Minibinder design against an ArsR family transcriptional regulator from Tistrella

Target sequence: MTERDLTDRMDPAAGRRLAILRILIDQDGAANESVIGTNLWALQYRGLASAPDTVRADLDHLRDAGLVRTDWYRGMVMGAEITPRGRLYLRRQVPAVPGVAYPLIGD

Starting binder, 80 residues: KKEKKIEELLEELEEFVNWLIKQHEKRIKSLSKILEEKKDKLDEEEFKKLVKEVMKKAEEEFEKELKEALNNTLEEIEEL

Modelled complex:
Amino acid sequence: MTERDLTDRMDPAAGRRLAILRILIDQDGAANESVIGTNLWALQYRGLASAPDTVRADLDHLRDAGLVRTDWYRGMVMGAEITPRGRLYLRRQVPAVPGVAYPLIGD
Amino acid sequence: KKEKKIEELLEELEEFVNWLIKQHEKRIKSLSKILEEKKDKLDEEEFKKLVKEVMKKAEEEFEKELKEALNNTLEEIEEL
């Protein structure tokens, strides 16, 4: 059973938010909401799970937790950048936060 | 007066479009990694179907972003 399978069984939104942090790492630290949504879609987060409103709510959650910064380009497109705290979270070097899955040891 | 504002709006559009193109390049790169990881886990027919779906989705999202950027700029020009 993979980390994603375990997280999806317990709290799918928490797993999705952890995946967003990993997507940002793969994007050299930053990506817009459309890139994030398409990547989530490809990772089998389908339907509402990768819809624009859901991605924006996830980014708001991650921003409120201090794990990403968000910006709006021309008021049209939300972008996100992982923070130093978000990078430490992926390494388990800061405490787990509610609503975001905590990486498994060895990830 | 109007001519200068139109020129500024077009420059802003060009910068935004360049940014969207950069984002699309990053999208394709990460999607290719995801598809590569799935290649050995799916049979040939399933994999080809997934590639088509993912690439179609990526193209649709990019085209939507471009169309919205162009329409927004045209609306701003019409309000001058």

The site on the target combined a helical surface, including Gln27, Ser34, Thr38, Asn39 and Trp41, with a patch of strands and loop around Asn32, Tyr73, Arg74, Met76 and Val77. The binder faced it with two helices. All structures and outcomes here were predicted by a model, not measured in an experiment. Substituted residues are always the binder's, and the residues they touched are the target's.

1. The first variant changed glutamate 12 to tyrosine in helix 1, where the glutamate had only grazed the target's Arg74. Computed binding held level, and the starting design remained the running best. The tyrosine lay against Arg74 and hydrogen-bonded to it through the backbone, but the binder's Phe16 lost contact with that arginine, so gains and losses may have cancelled.

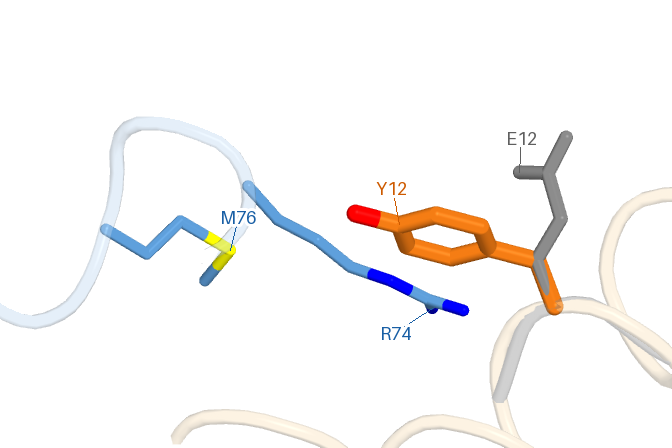
Glutamate 12 to tyrosine near the target's Arg74 and Met76, with the old binder overlaid on the new pose, the old side chain gray, the new one orange and target residues blue. These views use one predicted model apiece and draw its polar contacts as dashes; a bond that most other predictions lack is treated as absent in the text.

2. This variant combined leucine 31 to isoleucine, glutamate 61 to lysine and glutamate 76 to leucine. Leu31 had rested on the target's Thr38 and Asn39, while Glu61 brushed Ser34 and Thr38, and Glu76 brushed Arg74. Computed binding went down sharply. The binder could not be placed reliably, leaving the responsible substitution unknown.

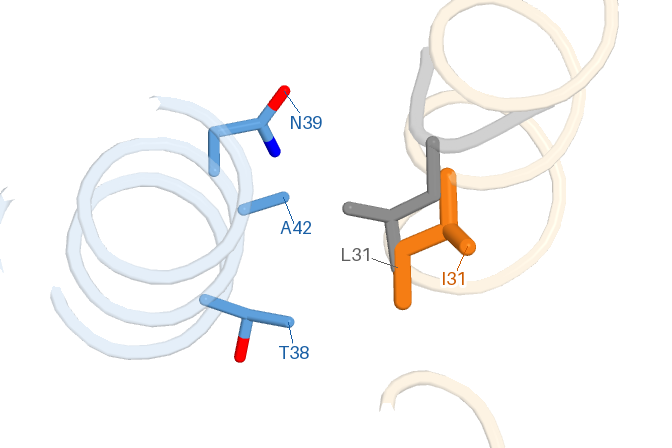
Leucine 31 to isoleucine, with the target's Thr38, Asn39 and Ala42.

3. Arginine 27 to methionine and serine 30 to glutamine came with threonine 73 to tryptophan. Arg27 had hydrogen-bonded to the target's Ser34 and leaned on Val35 and Thr38, Ser30 had bonded to Gln27 and Asn39, and Thr73 had skimmed Arg74. Computed binding went down, with no dependable pose. Methionine cannot replace arginine's hydrogen bonds, which may have contributed.

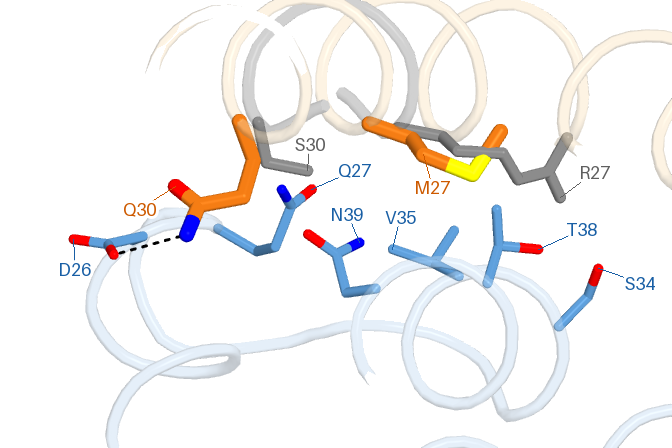
Arginine 27 to methionine and serine 30 to glutamine, with the target's Gln27, Ser34, Thr38 and Asn39.

4. The substitutions were tryptophan 19 to phenylalanine, lysine 26 to tyrosine and glutamate 53 to aspartate. Trp19 had covered the target's Asn32, Tyr73 and Val77, Lys26 had bonded to the backbone of Gln27 and Ala30, and Glu53 had lain against Trp41. Computed binding went down here, and the placement was uncertain. Disturbing three contact points together made the cause impossible to separate.

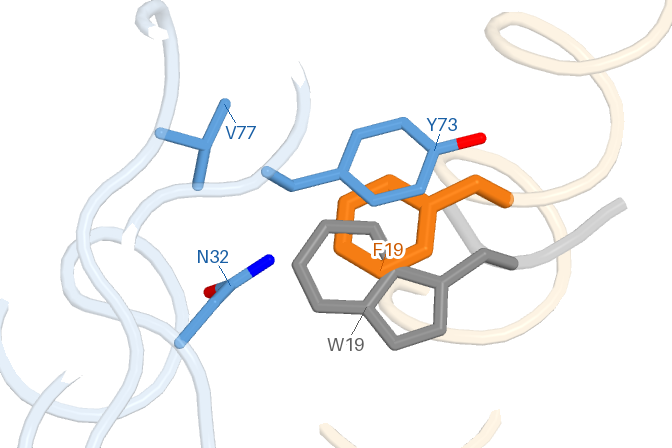
Tryptophan 19 to phenylalanine, with the target's Asn32, Tyr73 and Val77.

5. A single substitution, serine 30 to valine, removed the helix 1 hydroxyl that had bonded to the target's Gln27 and Asn39. Computed binding went up, making this the running best. Valine packed against both residues and Asp26, while the binder's Lys33 gained a salt bridge to Asp26 and its Arg27 a bond to the Ser34 backbone. A compact nonpolar group probably seated the helix better, even among polar neighbors.

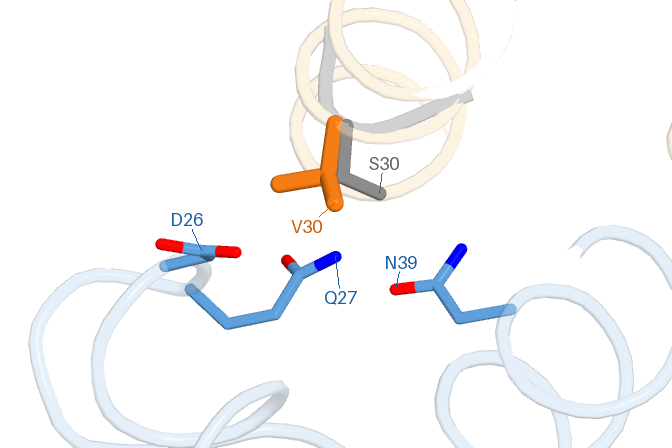
Serine 30 to valine, with the target's Asp26, Gln27 and Asn39.

6. Lysine 57 to glutamate reversed a helix 2 charge lying against the target's Trp41. The variant's computed binding went down. Glutamate still touched the ring, but the binder's Arg27 lost its bond to the Ser34 backbone. An aromatic face generally suits a cation or a nonpolar group better than a carboxylate, a plausible reason for the loss.

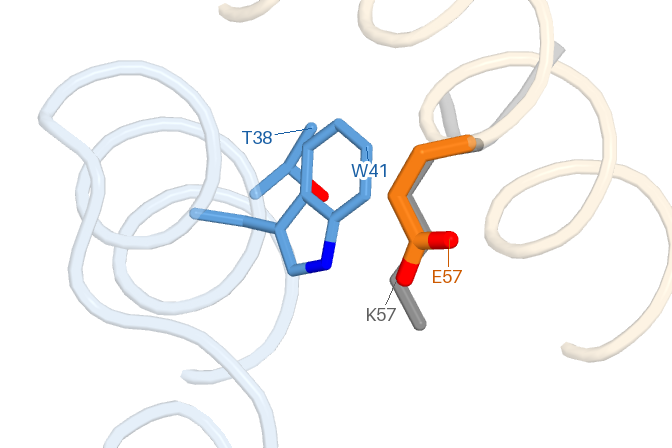
Lysine 57 to glutamate, with the target's Thr38 and Trp41.

7. Leucine 20 to glycine removed a side chain that had only just reached the target's Asn32. Computed binding went down. Glycine made no lasting contact, and hydrogen bonds were lost from the binder's Arg27 to Thr38 and the Ser34 backbone, and from its Glu65 to Asn32. Glycine destabilizes helices, so the leucine may have mattered mainly by holding its neighbors in position.

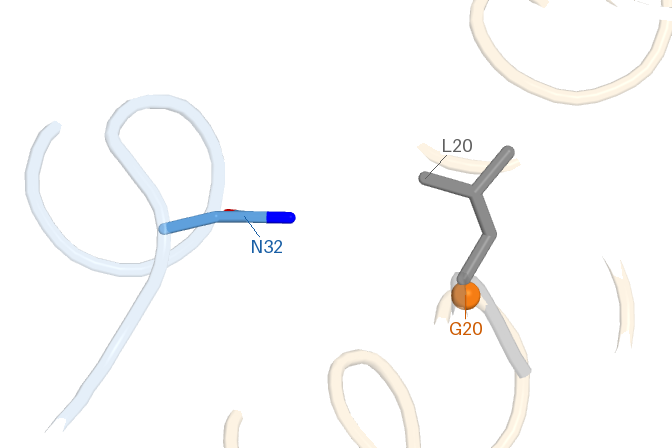
Leucine 20 to glycine, with the target's Asn32.

8. Tryptophan 19 to phenylalanine was paired with arginine 27 to tryptophan and glutamate 61 to leucine. Trp19 had sat on the target's strands, Arg27 had bonded to Ser34 and Thr38, and Glu61 had lightly touched that same pair. Computed binding went down steeply, and no trustworthy pose emerged. A smaller ring at 19 and a bulky one at 27 were both plausible causes.

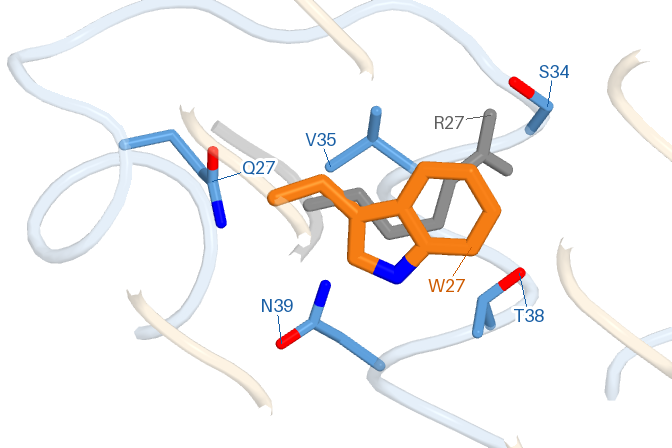
Arginine 27 to tryptophan, with the target's Ser34, Val35, Thr38 and Asn39.

9. Tryptophan 19 to isoleucine, made alone, replaced the ring spanning the target's Asn32, Tyr73 and Val77. Computed binding went down a long way, and the model found no convincing placement. Hydrophobicity alone was evidently insufficient, and the patch probably needed the broad, flat indole.

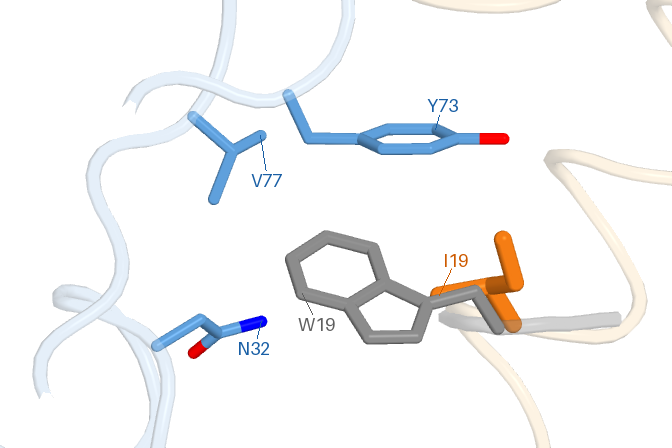
Tryptophan 19 to isoleucine, with the target's Asn32, Tyr73 and Val77.

10. This variant carried glutamate 15 to glutamine, lysine 26 to tryptophan and valine 54 to tryptophan. Glu15 had no regular partner, Lys26 had bonded to the target's backbone at Gln27 and Ala30, and Val54 had touched Trp41 and Ala42. Computed binding went down heavily. Trp26 lay on Gln27 and Asp28 without those bonds, and Trp54 kept the valine's partners, while the binder's Ile34 left Asn39 and Ala42. Lost bonds and crowding could both have contributed.

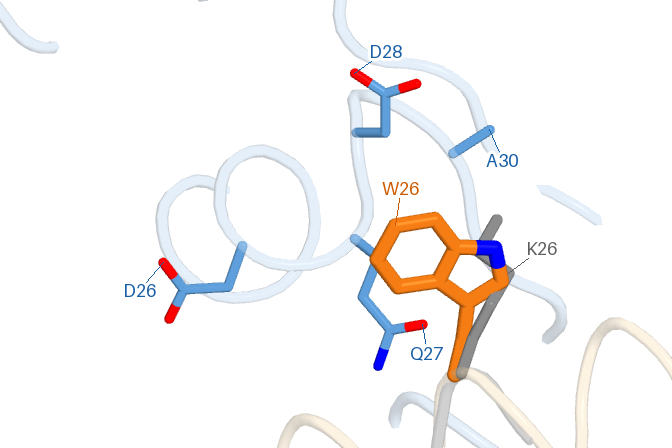
Lysine 26 to tryptophan, with the target's Asp26, Gln27, Asp28 and Ala30.

11. Phenylalanine 16 to tyrosine was combined with leucine 50 to tyrosine and glutamate 68 to tyrosine. Phe16 had packed against the target's Arg74, Met76 and Val77, whereas Leu50 grazed Gln44 and Arg46, and Glu68 grazed Met76. Computed binding went down. Tyr16 touched Tyr73 and Met76 but left Arg74 and Val77, Tyr50 bonded to the Ala42 backbone, and Tyr68 stayed marginal. The hydroxyl at 16 may have fitted poorly, though it was not tested alone.

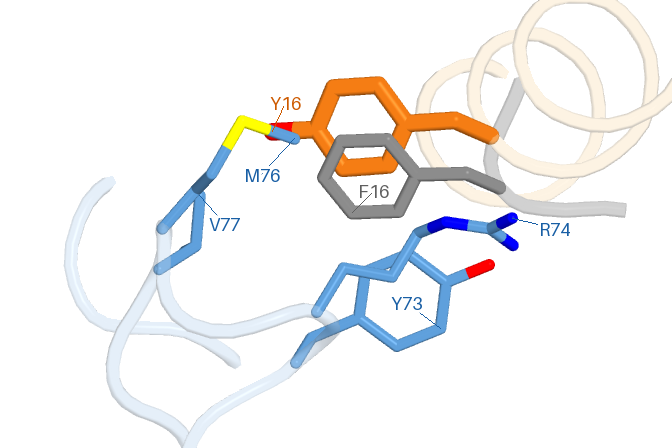
Phenylalanine 16 to tyrosine, with the target's Tyr73, Arg74, Met76 and Val77.

12. Glutamate 15 to histidine, tryptophan 19 to glutamate and leucine 50 to phenylalanine were made together. Only Trp19, on the target's Asn32, Tyr73 and Val77, had made substantial contact. In this variant computed binding went down. His15 reached Tyr73 and Phe50 remained peripheral, but Glu19 held nothing steadily, so the missing indole was the likeliest cause.

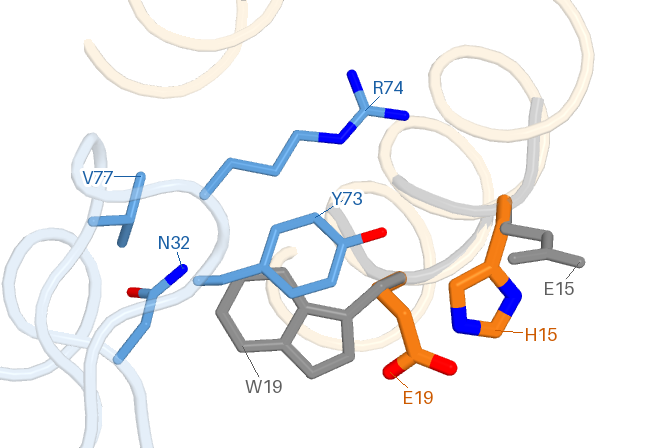
Tryptophan 19 to glutamate and glutamate 15 to histidine, with the target's Asn32, Tyr73, Arg74 and Val77.

13. Asparagine 72 to lysine lengthened a helix 2 residue resting on the target's Met76. Computed binding went up, and the variant became the running best. Lysine kept that contact and added a hydrogen bond to the Arg74 backbone. Its long chain probably let it lie along the methionine while its amine reached the loop.

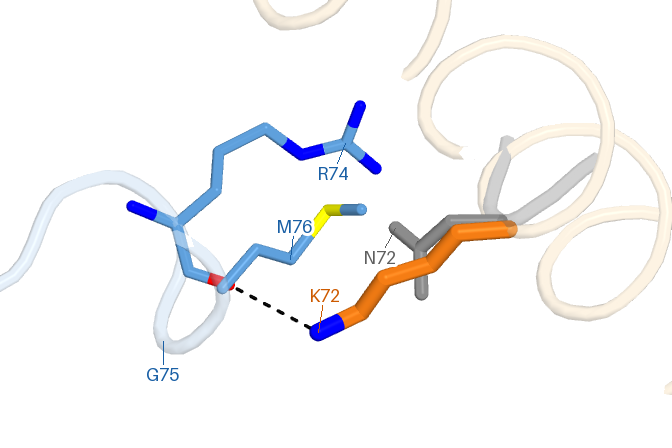
Asparagine 72 to lysine, with the target's Arg74, Gly75 and Met76.

14. The substitutions were glutamate 12 to glutamine, leucine 13 to asparagine and glutamate 65 to aspartate. Glu12 had no stable contact, Leu13 skimmed the target's Arg74, and Glu65 bonded to Asn32 and Ser34. Computed binding went up, and all three were carried forward. Gln12 settled against Arg74, Asn13 stayed marginal, and Asp65 kept only the Ser34 bond. These contacts did not clearly explain the gain.

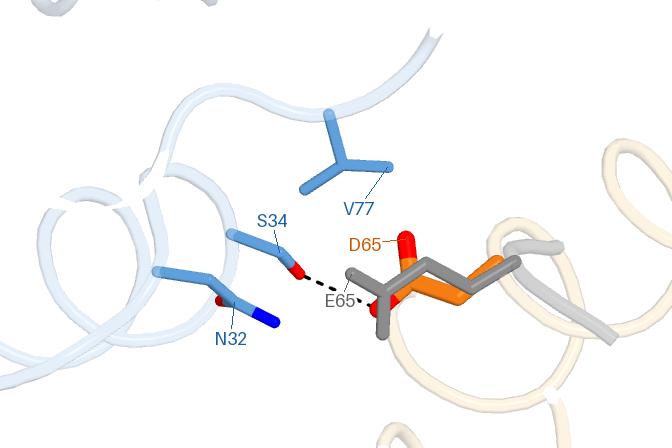
Glutamate 65 to aspartate, with the target's Asn32, Ser34 and Val77.

15. Glutamine 23 to asparagine came with valine 54 to threonine and glutamate 68 to asparagine. Gln23 had bonded to the target's Asn32 backbone, Val54 had touched Trp41 and Ala42, and Glu68 had brushed Met76. Computed binding went up, giving a new running best. Asn23 kept the bond and added Val35, Thr54 retained only Trp41, and Asn68 remained peripheral. The binder's Trp19 also reached Gly79 and its Lys38 bonded to the Ala42 backbone, suggesting a better overall fit that no single substitution could claim.

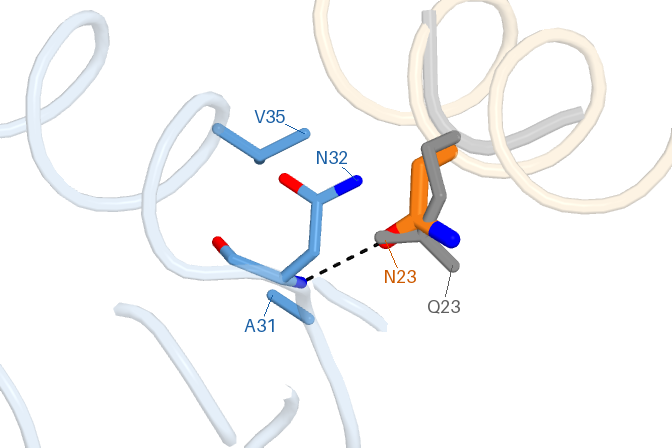
Glutamine 23 to asparagine, with the target's Ala31, Asn32 and Val35.

16. This variant combined asparagine 13 to glutamine, leucine 31 to asparagine and lysine 57 to phenylalanine. The old residues had respectively grazed the target's Arg74, rested on Thr38 and lain against Trp41. Computed binding barely moved, so the running best stood. Gln13 stayed marginal, Asn31 bonded to Asn39, and Phe57 covered Thr38 and Trp41. Lost backbone bonds to the target's Ser34 and Ala42 may have offset these additions.

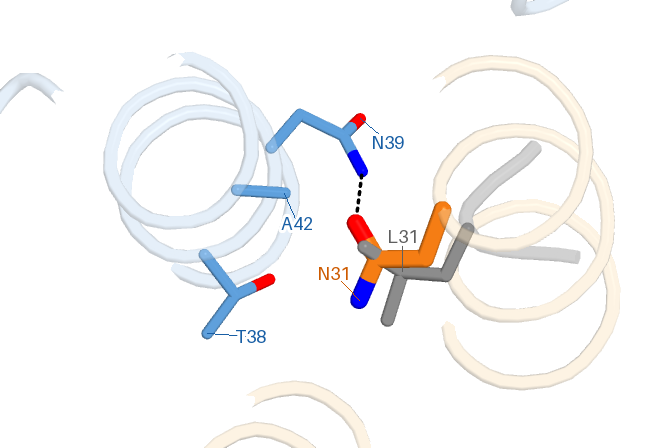
Leucine 31 to asparagine, with the target's Thr38, Asn39 and Ala42.

17. Asparagine 23 to glutamine was made alongside lysine 38 to arginine and threonine 73 to valine. Asn23 and Lys38 had bonded to the target's backbone at Asn32 and Ala42 respectively, and Thr73 had skimmed Arg74. Computed binding was essentially unchanged, and the variant was not kept. Gln23 preserved its bond, while Arg38 only brushed Gln44 and Val73 had no steady partner. Either amide seemed workable at 23.

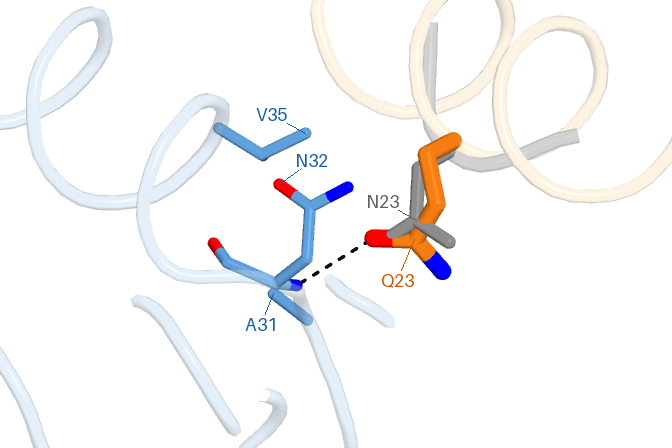
Asparagine 23 to glutamine, with the target's Ala31, Asn32 and Val35.

18. Arginine 27 to asparagine shortened the residue that bonded to the target's Ser34 and Thr38 and leaned on Val35. Computed binding stayed about level, leaving the running best in place. Asparagine bonded to Gln27, Thr38 and Asn39 and still touched Val35, although the binder's Lys33 lost its salt bridge. Hydrogen bonding apparently mattered more here than positive charge.

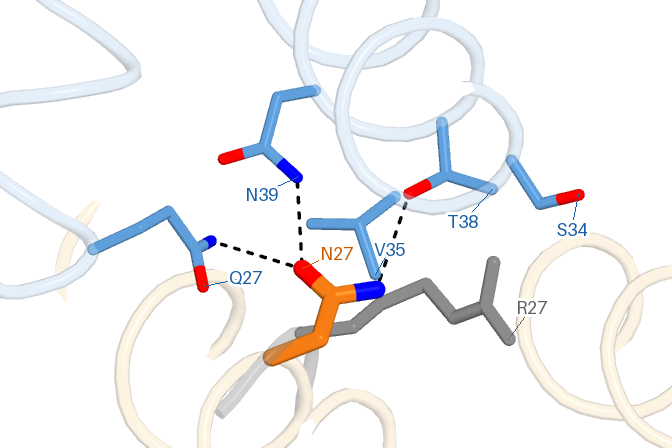
Arginine 27 to asparagine, with the target's Gln27, Ser34, Val35, Thr38 and Asn39.

19. Lysine 26 to leucine was combined with alanine 58 to asparagine and glutamate 61 to threonine. Lys26 had bonded to the target's Gln27 and Ala30 backbone, while the other two lightly touched Thr38, and Glu61 also Ser34. Computed binding went down markedly, with no reliable pose. Losing the lysine's amine was a plausible cause, though not an isolated one.

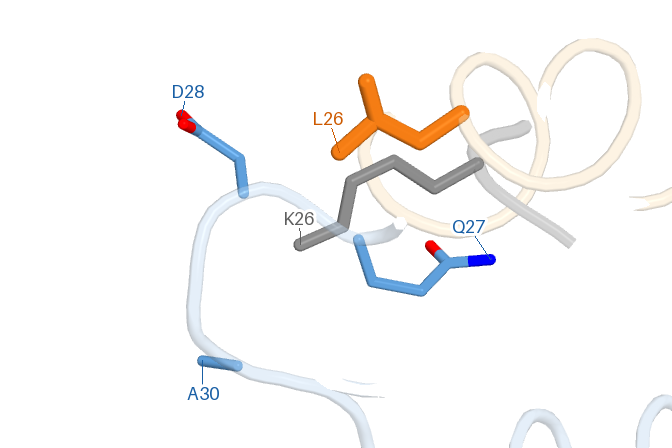
Lysine 26 to leucine, with the target's Gln27, Asp28 and Ala30.

The best design overall was variant 15, which accumulated the substitutions of variants 5, 13, 14 and 15. Its computed binding was far above that of the start, and its interface was predicted with confidence.

Final binder: KKEKKIEELLEQNEEFVNWLIKNHEKRIKVLSKILEEKKDKLDEEEFKKLVKETMKKAEEEFEKDLKNALNKTLEEIEEL

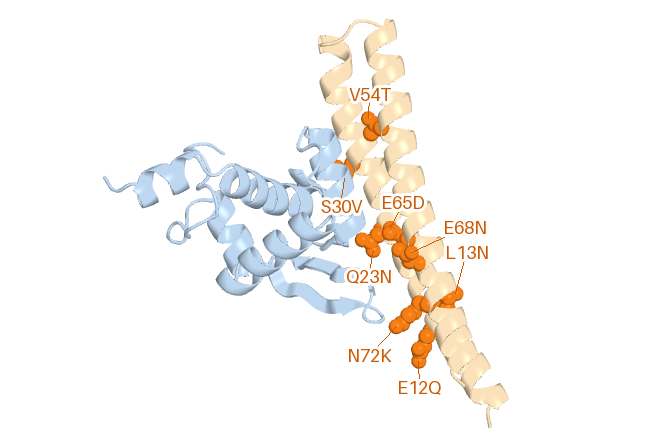
The whole final complex, with the target pale blue, the binder pale orange and side chains differing from the start as orange spheres.

Against the target's strands and loop, the predictions favored a tryptophan at binder position 19, supported by Phe16 and by Lys72 on the target's Met76. Along the middle of helix 1 they favored hydrogen-bonding side chains: an amide at 23 for the Asn32 backbone, lysine at 26 for the Gln27 and Ala30 backbone, and arginine or asparagine at 27 for Thr38 and its neighbors. A compact valine suited 30, beside the salt bridge from binder Lys33 to target Asp26. The best model also placed binder Ile34 on Ala42 and Leu43, Asp65 on Ser34, and Glu53, Thr54 and Lys57 around Trp41.

The predictions disfavored replacing Trp19, putting glycine at 20 and putting glutamate at 57. Every variant that replaced binder Lys26 or Glu61, or put a hydrophobic residue at 27, also lost computed binding, but those substitutions always came with others and so warranted less certainty.